The target was a DUF4189 domain-containing protein from Pseudomonadota.

Target sequence: MIKKSFVFTALVFATCLVPPPATAEEETGLAAIHDQRREGNRICMSSHFHYGSSSGHKTRKEAEIAAIRDWAGFTAWEYGLPWGSYRLAASKSMNCSQSGATWGCQVEARPCKPITRKKG

Starting minibinder sequence: QNLFSAIGSFLRELFREFLRSGDNPEVARHILYILYALKPKTERIFDKLDDDDDDDDDSEEKAESKTQLRNIQDLIDDIIEFILKKLKEQQQQQ

A model of the two together, with the target as the first chain:
């Protein structure tokens, strides 16, 4: 069974076994179904949140960074690259906990994107 | 490889297929059938994770699974709503 899948990719030798991953797009179109409003120099989801999480990290700081990356990655993947900046996100909330020697965090935030300026 | 990541990639590919079809209503109908079959299964799984909150099990892994499942549910809902909006717009342009 796996040999059939491997045969289909054998045309590219072993060094090119995997199809290229889907790349994040500028905007996917899915964000448009949610209400958006201007907040300063950003356009933000008015009430829609995305979430991120992490677990198994040696320090709280590492767990926080991992949760933020998870949030940003999912957000950029679903709505497009401009939406995936945690720095620009609104209504940020982070909760972390320790289990034995490791840390995990949960993050939530409303996605925002920068306002694109017209050419001069 | 994470099961949720695989499901997410599958869902994203269904959405891209709809876009490539030029918002084709037959493609939309097939995709909606799949999504409406999948949605209640994800809700049932989420409810089971919630019911187990009182256990002393590894709460970090459970919380992470809930987050991943919520993200999948969000993606399902977003795709459904997008497709339904496009079908409604096509109907109003007759």
């Amino acid at each position: 069974m796996i040999k059939k899948s491997f045969v289909f990719t054998a045309l590219v030798f072993a060094t090119c076994l995997v199809p290229p991953p889907a790349t994040a797009e500028e905007e996917t179109g899915l964000a448009a179904i949610h209400d958006q409003r201007r907040e300063g120099n950003r356009i933000c989801m008015s009430s829609h949140f995305h979430y991120g999480s992490s677990s198994g990290h040696k320090t709280r700081k590492e767990a926080e960074i991992a949760a933020i990356r998870d949030w940003a990655g999912f957000t950029a993947w679903e709505y497009g690259l401009p939406w995936g900046s945690y720095r620009l996100a609104a209504s940020k909330s982070m909760n972390c906990s320790q289990s034995g020697a490791t840390w995990g965090c949960q993050v939530e935030a409303r996605p925002c994107k920068p306002i694109t300026r017209k050419k001069g | 490889q994470n099961l949720f990541s695989a499901i997410g990639s599958f869902l994203r590919e269904l959405f891209r297929e709809f876009l490539r079809s030029g918002d084709n209503p037959e493609v939309a109908r097939h995709i909606l059938y799949i999504l409406y079959a999948l949605k209640p299964k994800t809700e049932r799984i989420f409810d089971k994770l919630d019911d187990d909150d009182d256990d002393d099990d590894d709460s970090e892994e459970k919380a992470e699974s809930k987050t991943q499942l919520r993200n999948i549910q969000d993606l399902i809902d977003d795709i459904i709503e997008f497709i339904l909006k496009k079908l409604k717009e096509q109907q109003q342009q007759q």

Every structure and binding outcome described here was predicted by computation rather than measured.

## Design 1

For R16Q+E64R+T67W+D74E, predicted binding was lower. Binder Gln16 lost the salt bridge to target Glu25, and Arg64 and Trp67 packed against the target's strands without the former hydrogen bonds to its Ser55 and Gln106. The longer Glu74 bonded to target His48 but no longer to His50. Losing these polar contacts may have outweighed any new packing. The starting sequence remained the working design.

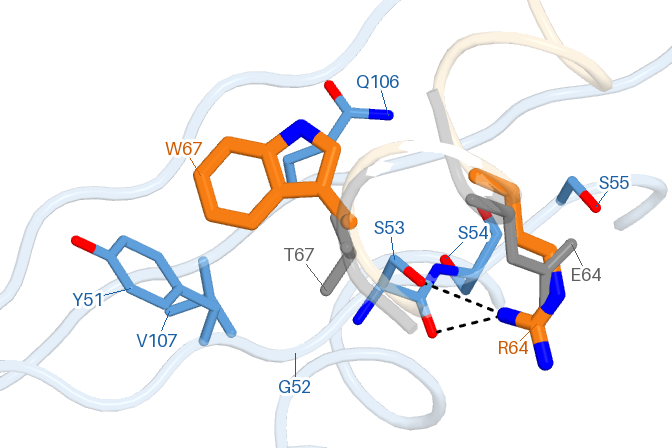
T67W and E64R beside target Tyr51 to Ser55 and Gln106, with old side chains gray, new ones orange and target residues blue. Throughout, dashed lines are the polar contacts of just the one model drawn; the text counts only contacts that most of the models share.

## Design 2

With R12L+D74T+D78I+I79V, recognition of the target was expected to deteriorate sharply. No reliable complex emerged. In the working design, Arg12 had hydrogen-bonded to the backbone of target Trp77, Asp74 to target His48 and His50, and Asp78 to target His34 and Tyr79, while Ile79 touched target Leu30. Leucine and isoleucine side chains cannot form such bonds, a plausible cause of the loss.

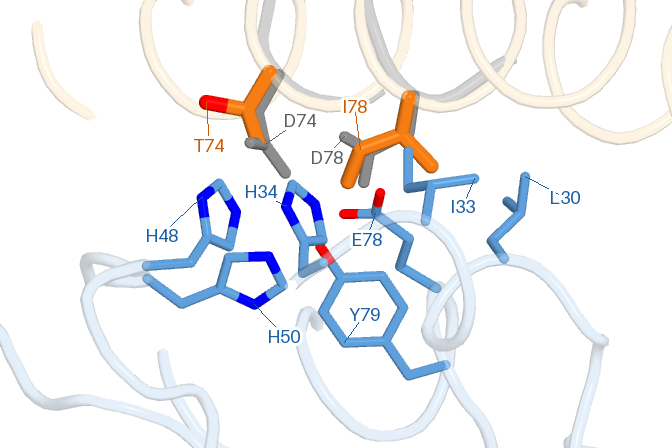
D78I and D74T laid onto the working design's pose, near target His34, His48, His50 and Tyr79.

## Design 3

G8E+T67N appeared to leave predicted affinity lower. Binder Thr67 had lain across target Tyr51, Gly52 and Ser53 and hydrogen-bonded to Gln106, whereas Asn67 merely packed against Gln106. Glu8 only grazed the target's Phe74 and Trp77. Both polar replacements seemed poorly suited to covering these surfaces.

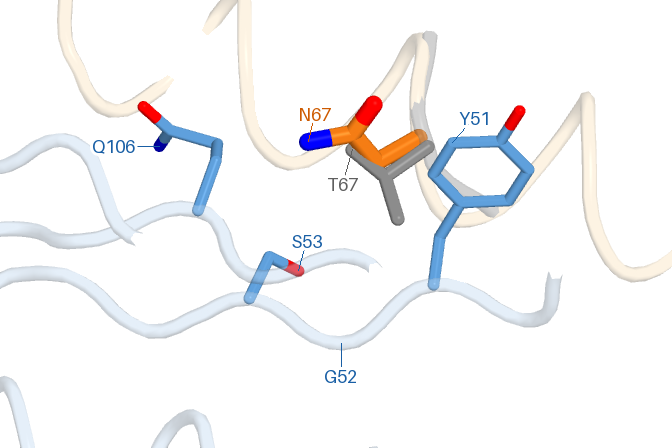
T67N with target Tyr51, Gly52, Ser53 and Gln106.

## Design 4

When the binder underwent R12E+F82I, its complex was predicted to form far less readily. The model found no dependable arrangement. Glu12 reversed the charge of an arginine that had donated a hydrogen bond to the backbone of target Trp77. Ile82 replaced a broad ring that had covered target Gly29, Leu30 and Ile33. Either change could have been responsible.

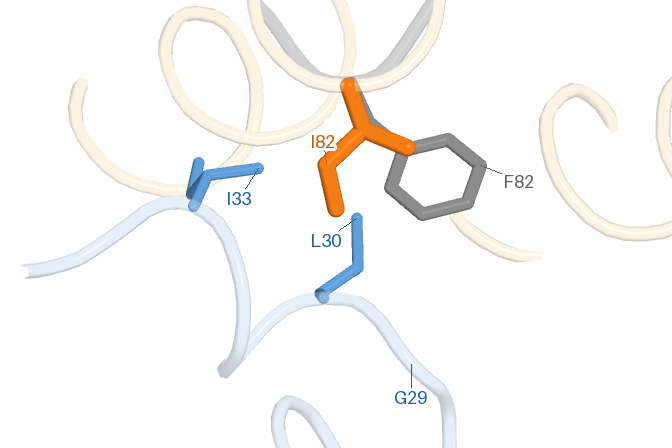
F82I laid onto the working design's pose, beside target Gly29, Leu30 and Ile33.

## Design 5

Calculations indicated that S9N+R16Q+D74Y disfavored complex formation. Binder Tyr74 rested on target His48 and Tyr51 but gave up both hydrogen bonds to the histidines, suggesting that a ring was a poor exchange for the short carboxylate. Gln16 again lost the salt bridge, and Asn9 made no lasting contact. The bonds from binder Arg12 to target Trp77 and from binder Glu60 to target Thr102 also disappeared.

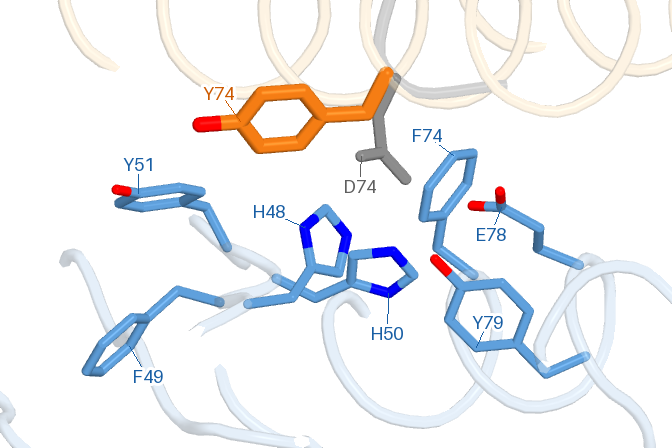
D74Y among target His48, His50, Tyr51 and Glu78.

## Design 6

In the L75Y+D78S+E81F mutant, predicted binding was diminished. Binder Tyr75 left target Trp77 and reached Leu30 and Phe74. Ser78 hydrogen-bonded to target Glu78, removing a close pairing of negative charges, but lost the aspartate's bonds to target His34 and Tyr79, which may have mattered more. Phe81 simply touched target Ile33, as the glutamate had.

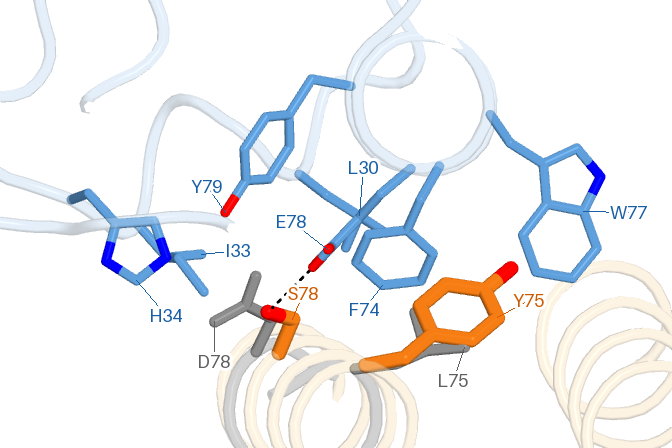
D78S and L75Y with target Leu30, His34, Phe74, Trp77, Glu78 and Tyr79.

## Design 7

For N71E+D78S+E81M, computed binding was much lower. No trustworthy binding mode was found. Binder Asn71 had bonded to the backbone of target Tyr51 and packed against target Phe74, so a glutamate there may have buried a charge without a partner. The design also gave up Asp78 again and altered the contact from position 81 to target Ile33.

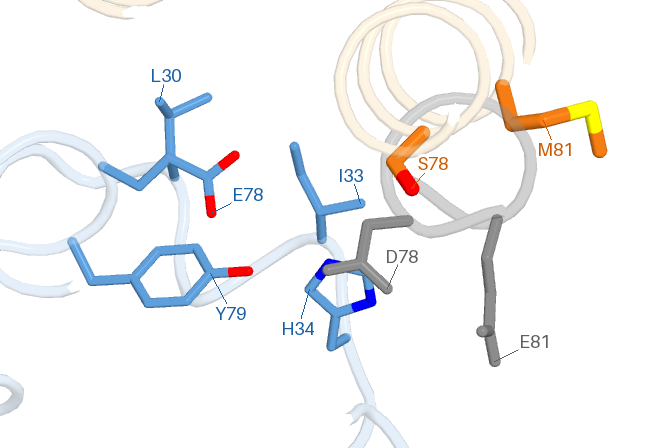
D78S and E81M near target Ile33, His34, Glu78 and Tyr79.

## Design 8

With R12K+F18Y+P25A+S59K, recognition was expected to improve. Binder Lys12 kept the arginine's packing and backbone hydrogen bond at target Trp77, consistent with a preference for a long, positively charged donor. The other three positions had no persistent target contact before or after, and the salt bridge from binder Arg16 dropped out, so the contacts did not explain the gain. This became the working design.

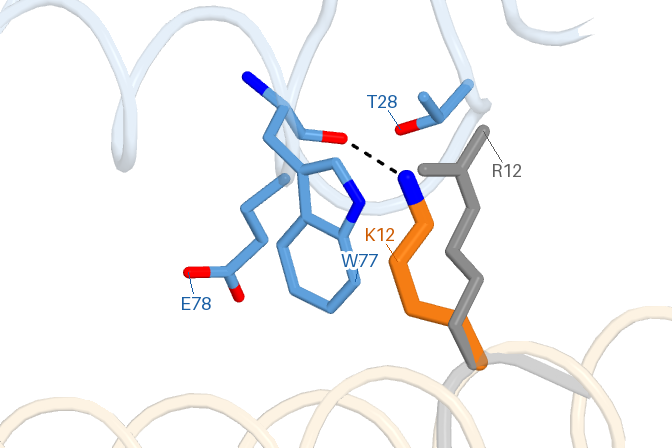
R12K beside target Thr28, Trp77 and Glu78, with the old binder laid onto the new pose.

## Design 9

E17M+H30F+L75Q appeared to leave modelled affinity far lower. Neither Met17 nor Phe30 of the binder engaged the target. Gln75 packed against target Phe74 and Glu78 but, like the earlier tyrosine, lost Trp77. Leucine's compact, nonpolar side chain probably suited that indole ring better, although the other substitutions could have affected the binder's fold.

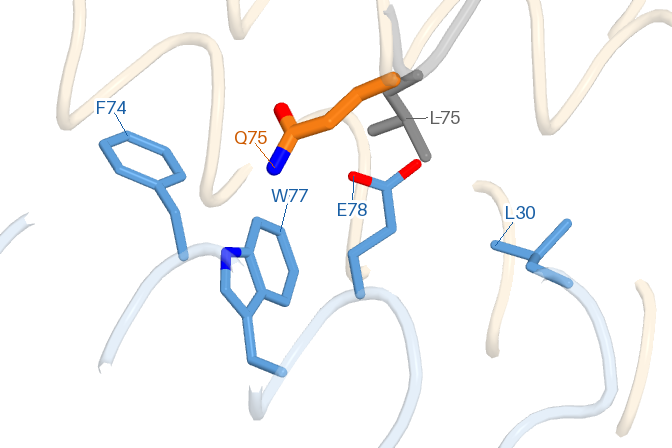
L75Q with target Leu30, Phe74, Trp77 and Glu78.

## Design 10

When the binder underwent R44K+E60N, its complex was predicted to form more readily. Binder Glu60 had hydrogen-bonded to target Thr102 and the backbones of Gly56 and Gly104. The shorter Asn60 still packed on target Ser55 and Gly104 but bonded instead to the backbone and side chain of Ser97. A neutral amide, both donor and acceptor, may have suited these strands better. Position 44 stayed off the interface, and both substitutions entered the working design.

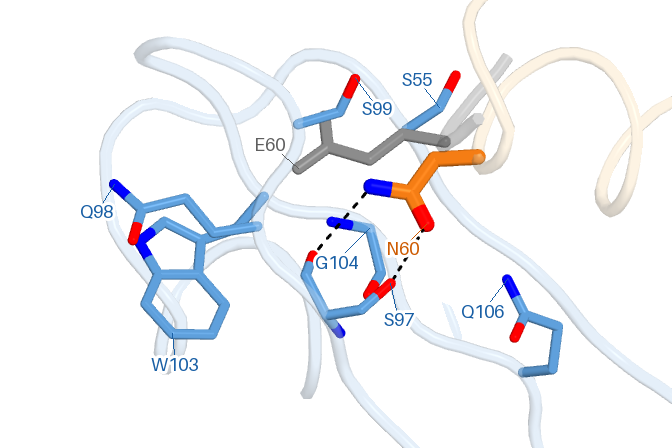
E60N with target Ser55, Ser97, Ser99, Gly104 and Gln106.

## Design 11

Calculations indicated that S9D+E13Q+E64A was roughly neutral toward complex formation. Binder Ala64 gave up the glutamate's packing on target Ser53 and Ser54 and its hydrogen bond to Ser55. Gln13 picked up target Cys16, while position 9 still only brushed target Trp77. The Glu64 contacts thus seemed dispensable, unless the new contact compensated. The working design was unchanged.

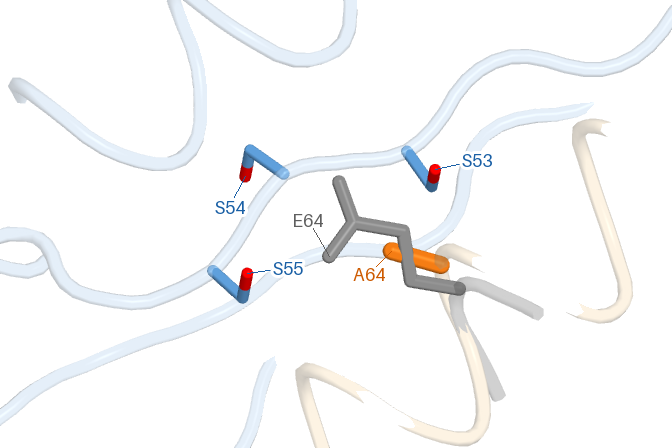
E64A opposite target Ser53, Ser54 and Ser55.

## Design 12

In the H30R+N60D+T67N mutant, predicted binding was greatly diminished. Binder Asp60 lost both hydrogen bonds to target Ser97. Aspartate matches asparagine in size but lacks its donor group, which supported the case for an amide here. However, Asn67 also withdrew from target Tyr51 and Gly52, keeping only Ser53, so the causes could not be separated. Arg30 did not engage the target.

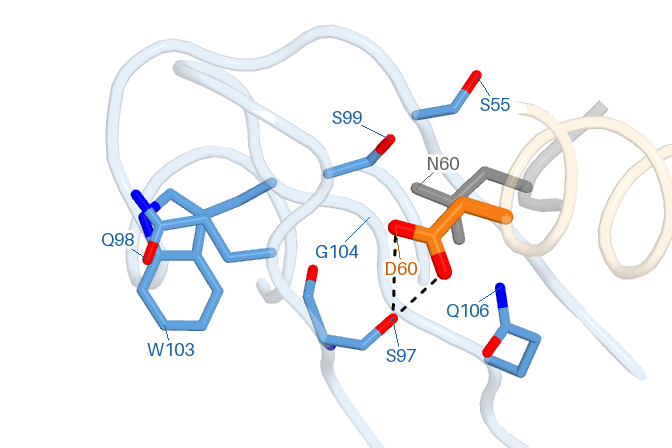
N60D with target Ser55, Ser97, Ser99 and Gly104.

## Design 13

For G8L+D56S+T67I, predicted binding was higher. Binder Leu8 packed on target Phe74 and Trp77, where glycine had offered almost nothing. Ile67 kept threonine's branched shape and its contacts with target Tyr51, Gly52 and Ser53, and also packed on Gln106. Added nonpolar contact at either site was a likely source of the gain, since Ser56 lay in a loop without target contact.

Binder Asn60 also gained a hydrogen bond to target Gln106, while Asn71 lost its bond to the backbone of target Tyr51. All three substitutions joined the working design.

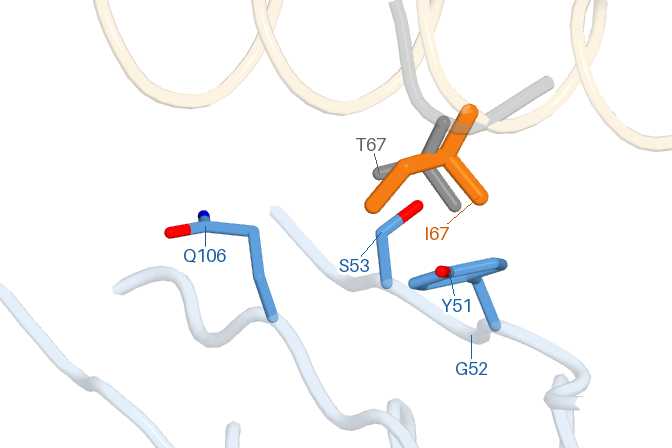
T67I against target Tyr51, Gly52, Ser53 and Gln106.

## Design 14

With S9D+E13Q, recognition was expected to continue essentially unaltered. Binder Asp9 skimmed target Trp77 as serine had, and Gln13 made no stable contact this time. The pair's apparent neutrality suggested that E64A had also cost little in design 11. Neither substitution was retained.

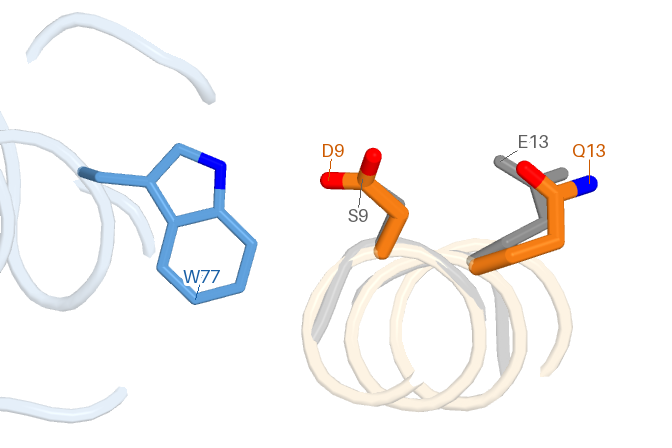
S9D and E13Q, shown with target Trp77.

## Design 15

E64H+I67V+L75H+D78M appeared to leave computed affinity much lower. The binder shifted on the target. Its His64 bonded to target Ser53 rather than Ser55, Val67 lost target Gln106, and His75 bonded to target Glu78 but left Trp77. Met78 packed broadly, yet without the hydrogen bonds to target His34 and Tyr79. Binder Asp74 also lost both histidine bonds, and Asn60 its bond to target Gln106. The new contacts apparently could not replace this polar network.

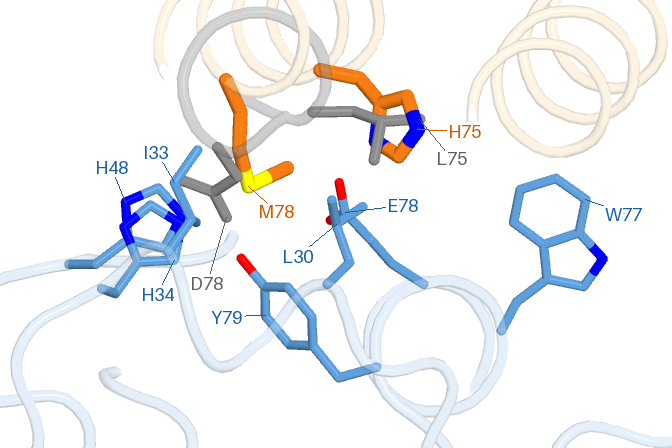
D78M and L75H among target Leu30, Ile33, His34, Trp77, Glu78 and Tyr79.

## Design 16

When the binder underwent L8K+D58P+E81I+F82N, its complex was predicted to form less readily. Binder Asn82 kept only target Leu30 of the patch that phenylalanine had covered, and Pro58 lost a hydrogen bond to target Ser99. Lys8 still lay on target Phe74 and Trp77, but brought a charge to those rings, while Ile81 retained target Ile33. Hydrogen bonds appeared at binder Gln68 and Asn71 as others vanished at Asn60 and Asp74. Poorer nonpolar coverage plausibly contributed to the decline.

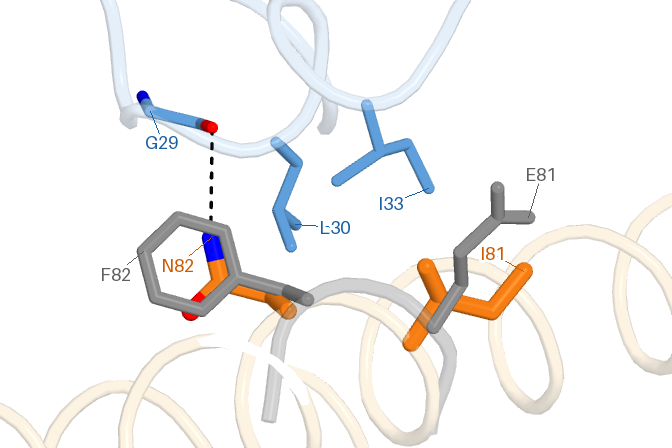
F82N and E81I beside target Gly29, Leu30 and Ile33.

## Design 17

Calculations indicated that R70V+D78L strongly disfavored complex formation. They yielded no credible placement of the binder. Its Arg70 had lain against target Tyr51, which a short valine might not reach. Leucine resembles aspartate in shape but could not preserve the bonds from position 78 to target His34 and Tyr79, again pointing to their importance.

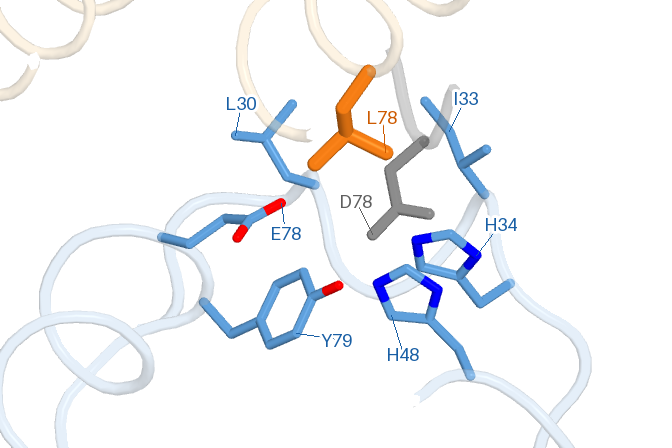
D78L near target Ile33, His34, Glu78 and Tyr79.

## What the predictions favored

Design 13 was the best overall, with a confidently modelled interface and far better predicted binding than the start. It carried G8L+R12K+F18Y+P25A+R44K+D56S+S59K+E60N+T67I.

Final sequence: QNLFSAILSFLKELFREYLRSGDNAEVARHILYILYALKPKTEKIFDKLDDDDDDSDDKNEKAESKIQLRNIQDLIDDIIEFILKKLKEQQQQQ

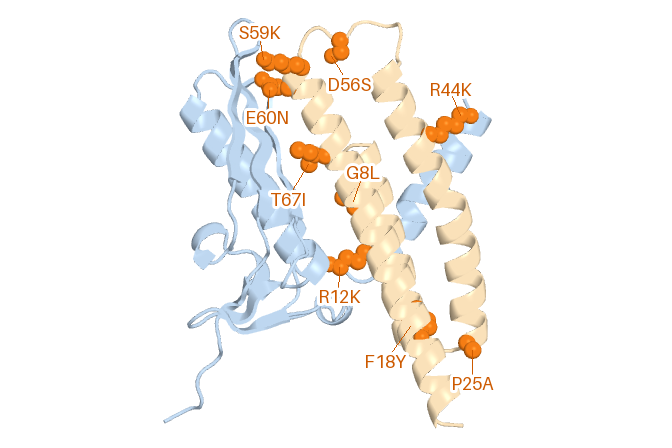
The final complex, with the target pale blue, the binder pale orange and the side chains that differ from the start as orange spheres.

Because substitutions were always combined, individual preferences remained inferences. The binder's third helix carried most of the interface. Along the target's strands, the predictions favored a neutral amide at binder position 60, bonding to Ser97 and Gln106, and isoleucine at 67, covering Tyr51 to Ser53. Binder Arg70 and Asn71 were best retained, whereas position 64 seemed to tolerate alanine.

Further along, they favored aspartate at binder positions 74 and 78, the first for target His48 and His50, the second for target His34 and Tyr79. Although both lay near the negative charge of target Glu78, every design that replaced either fared worse.

On the target's helices, the predictions favored nonpolar partners: binder Leu8 and Leu75 around Trp77, and Phe15, Ile79 and Phe82 around Leu30. Binder position 12 suited lysine or arginine, bonding to the backbone of target Trp77, and Arg16 paired with target Glu25 in the final model.

The changes to avoid in the binder were charges at 8, leucine or glutamate at 12, aspartate at 60, asparagine or tryptophan at 67, polar groups at 75, smaller side chains at 82, and above all trading the hydrogen bonds of Asp74 and Asp78 for nonpolar bulk.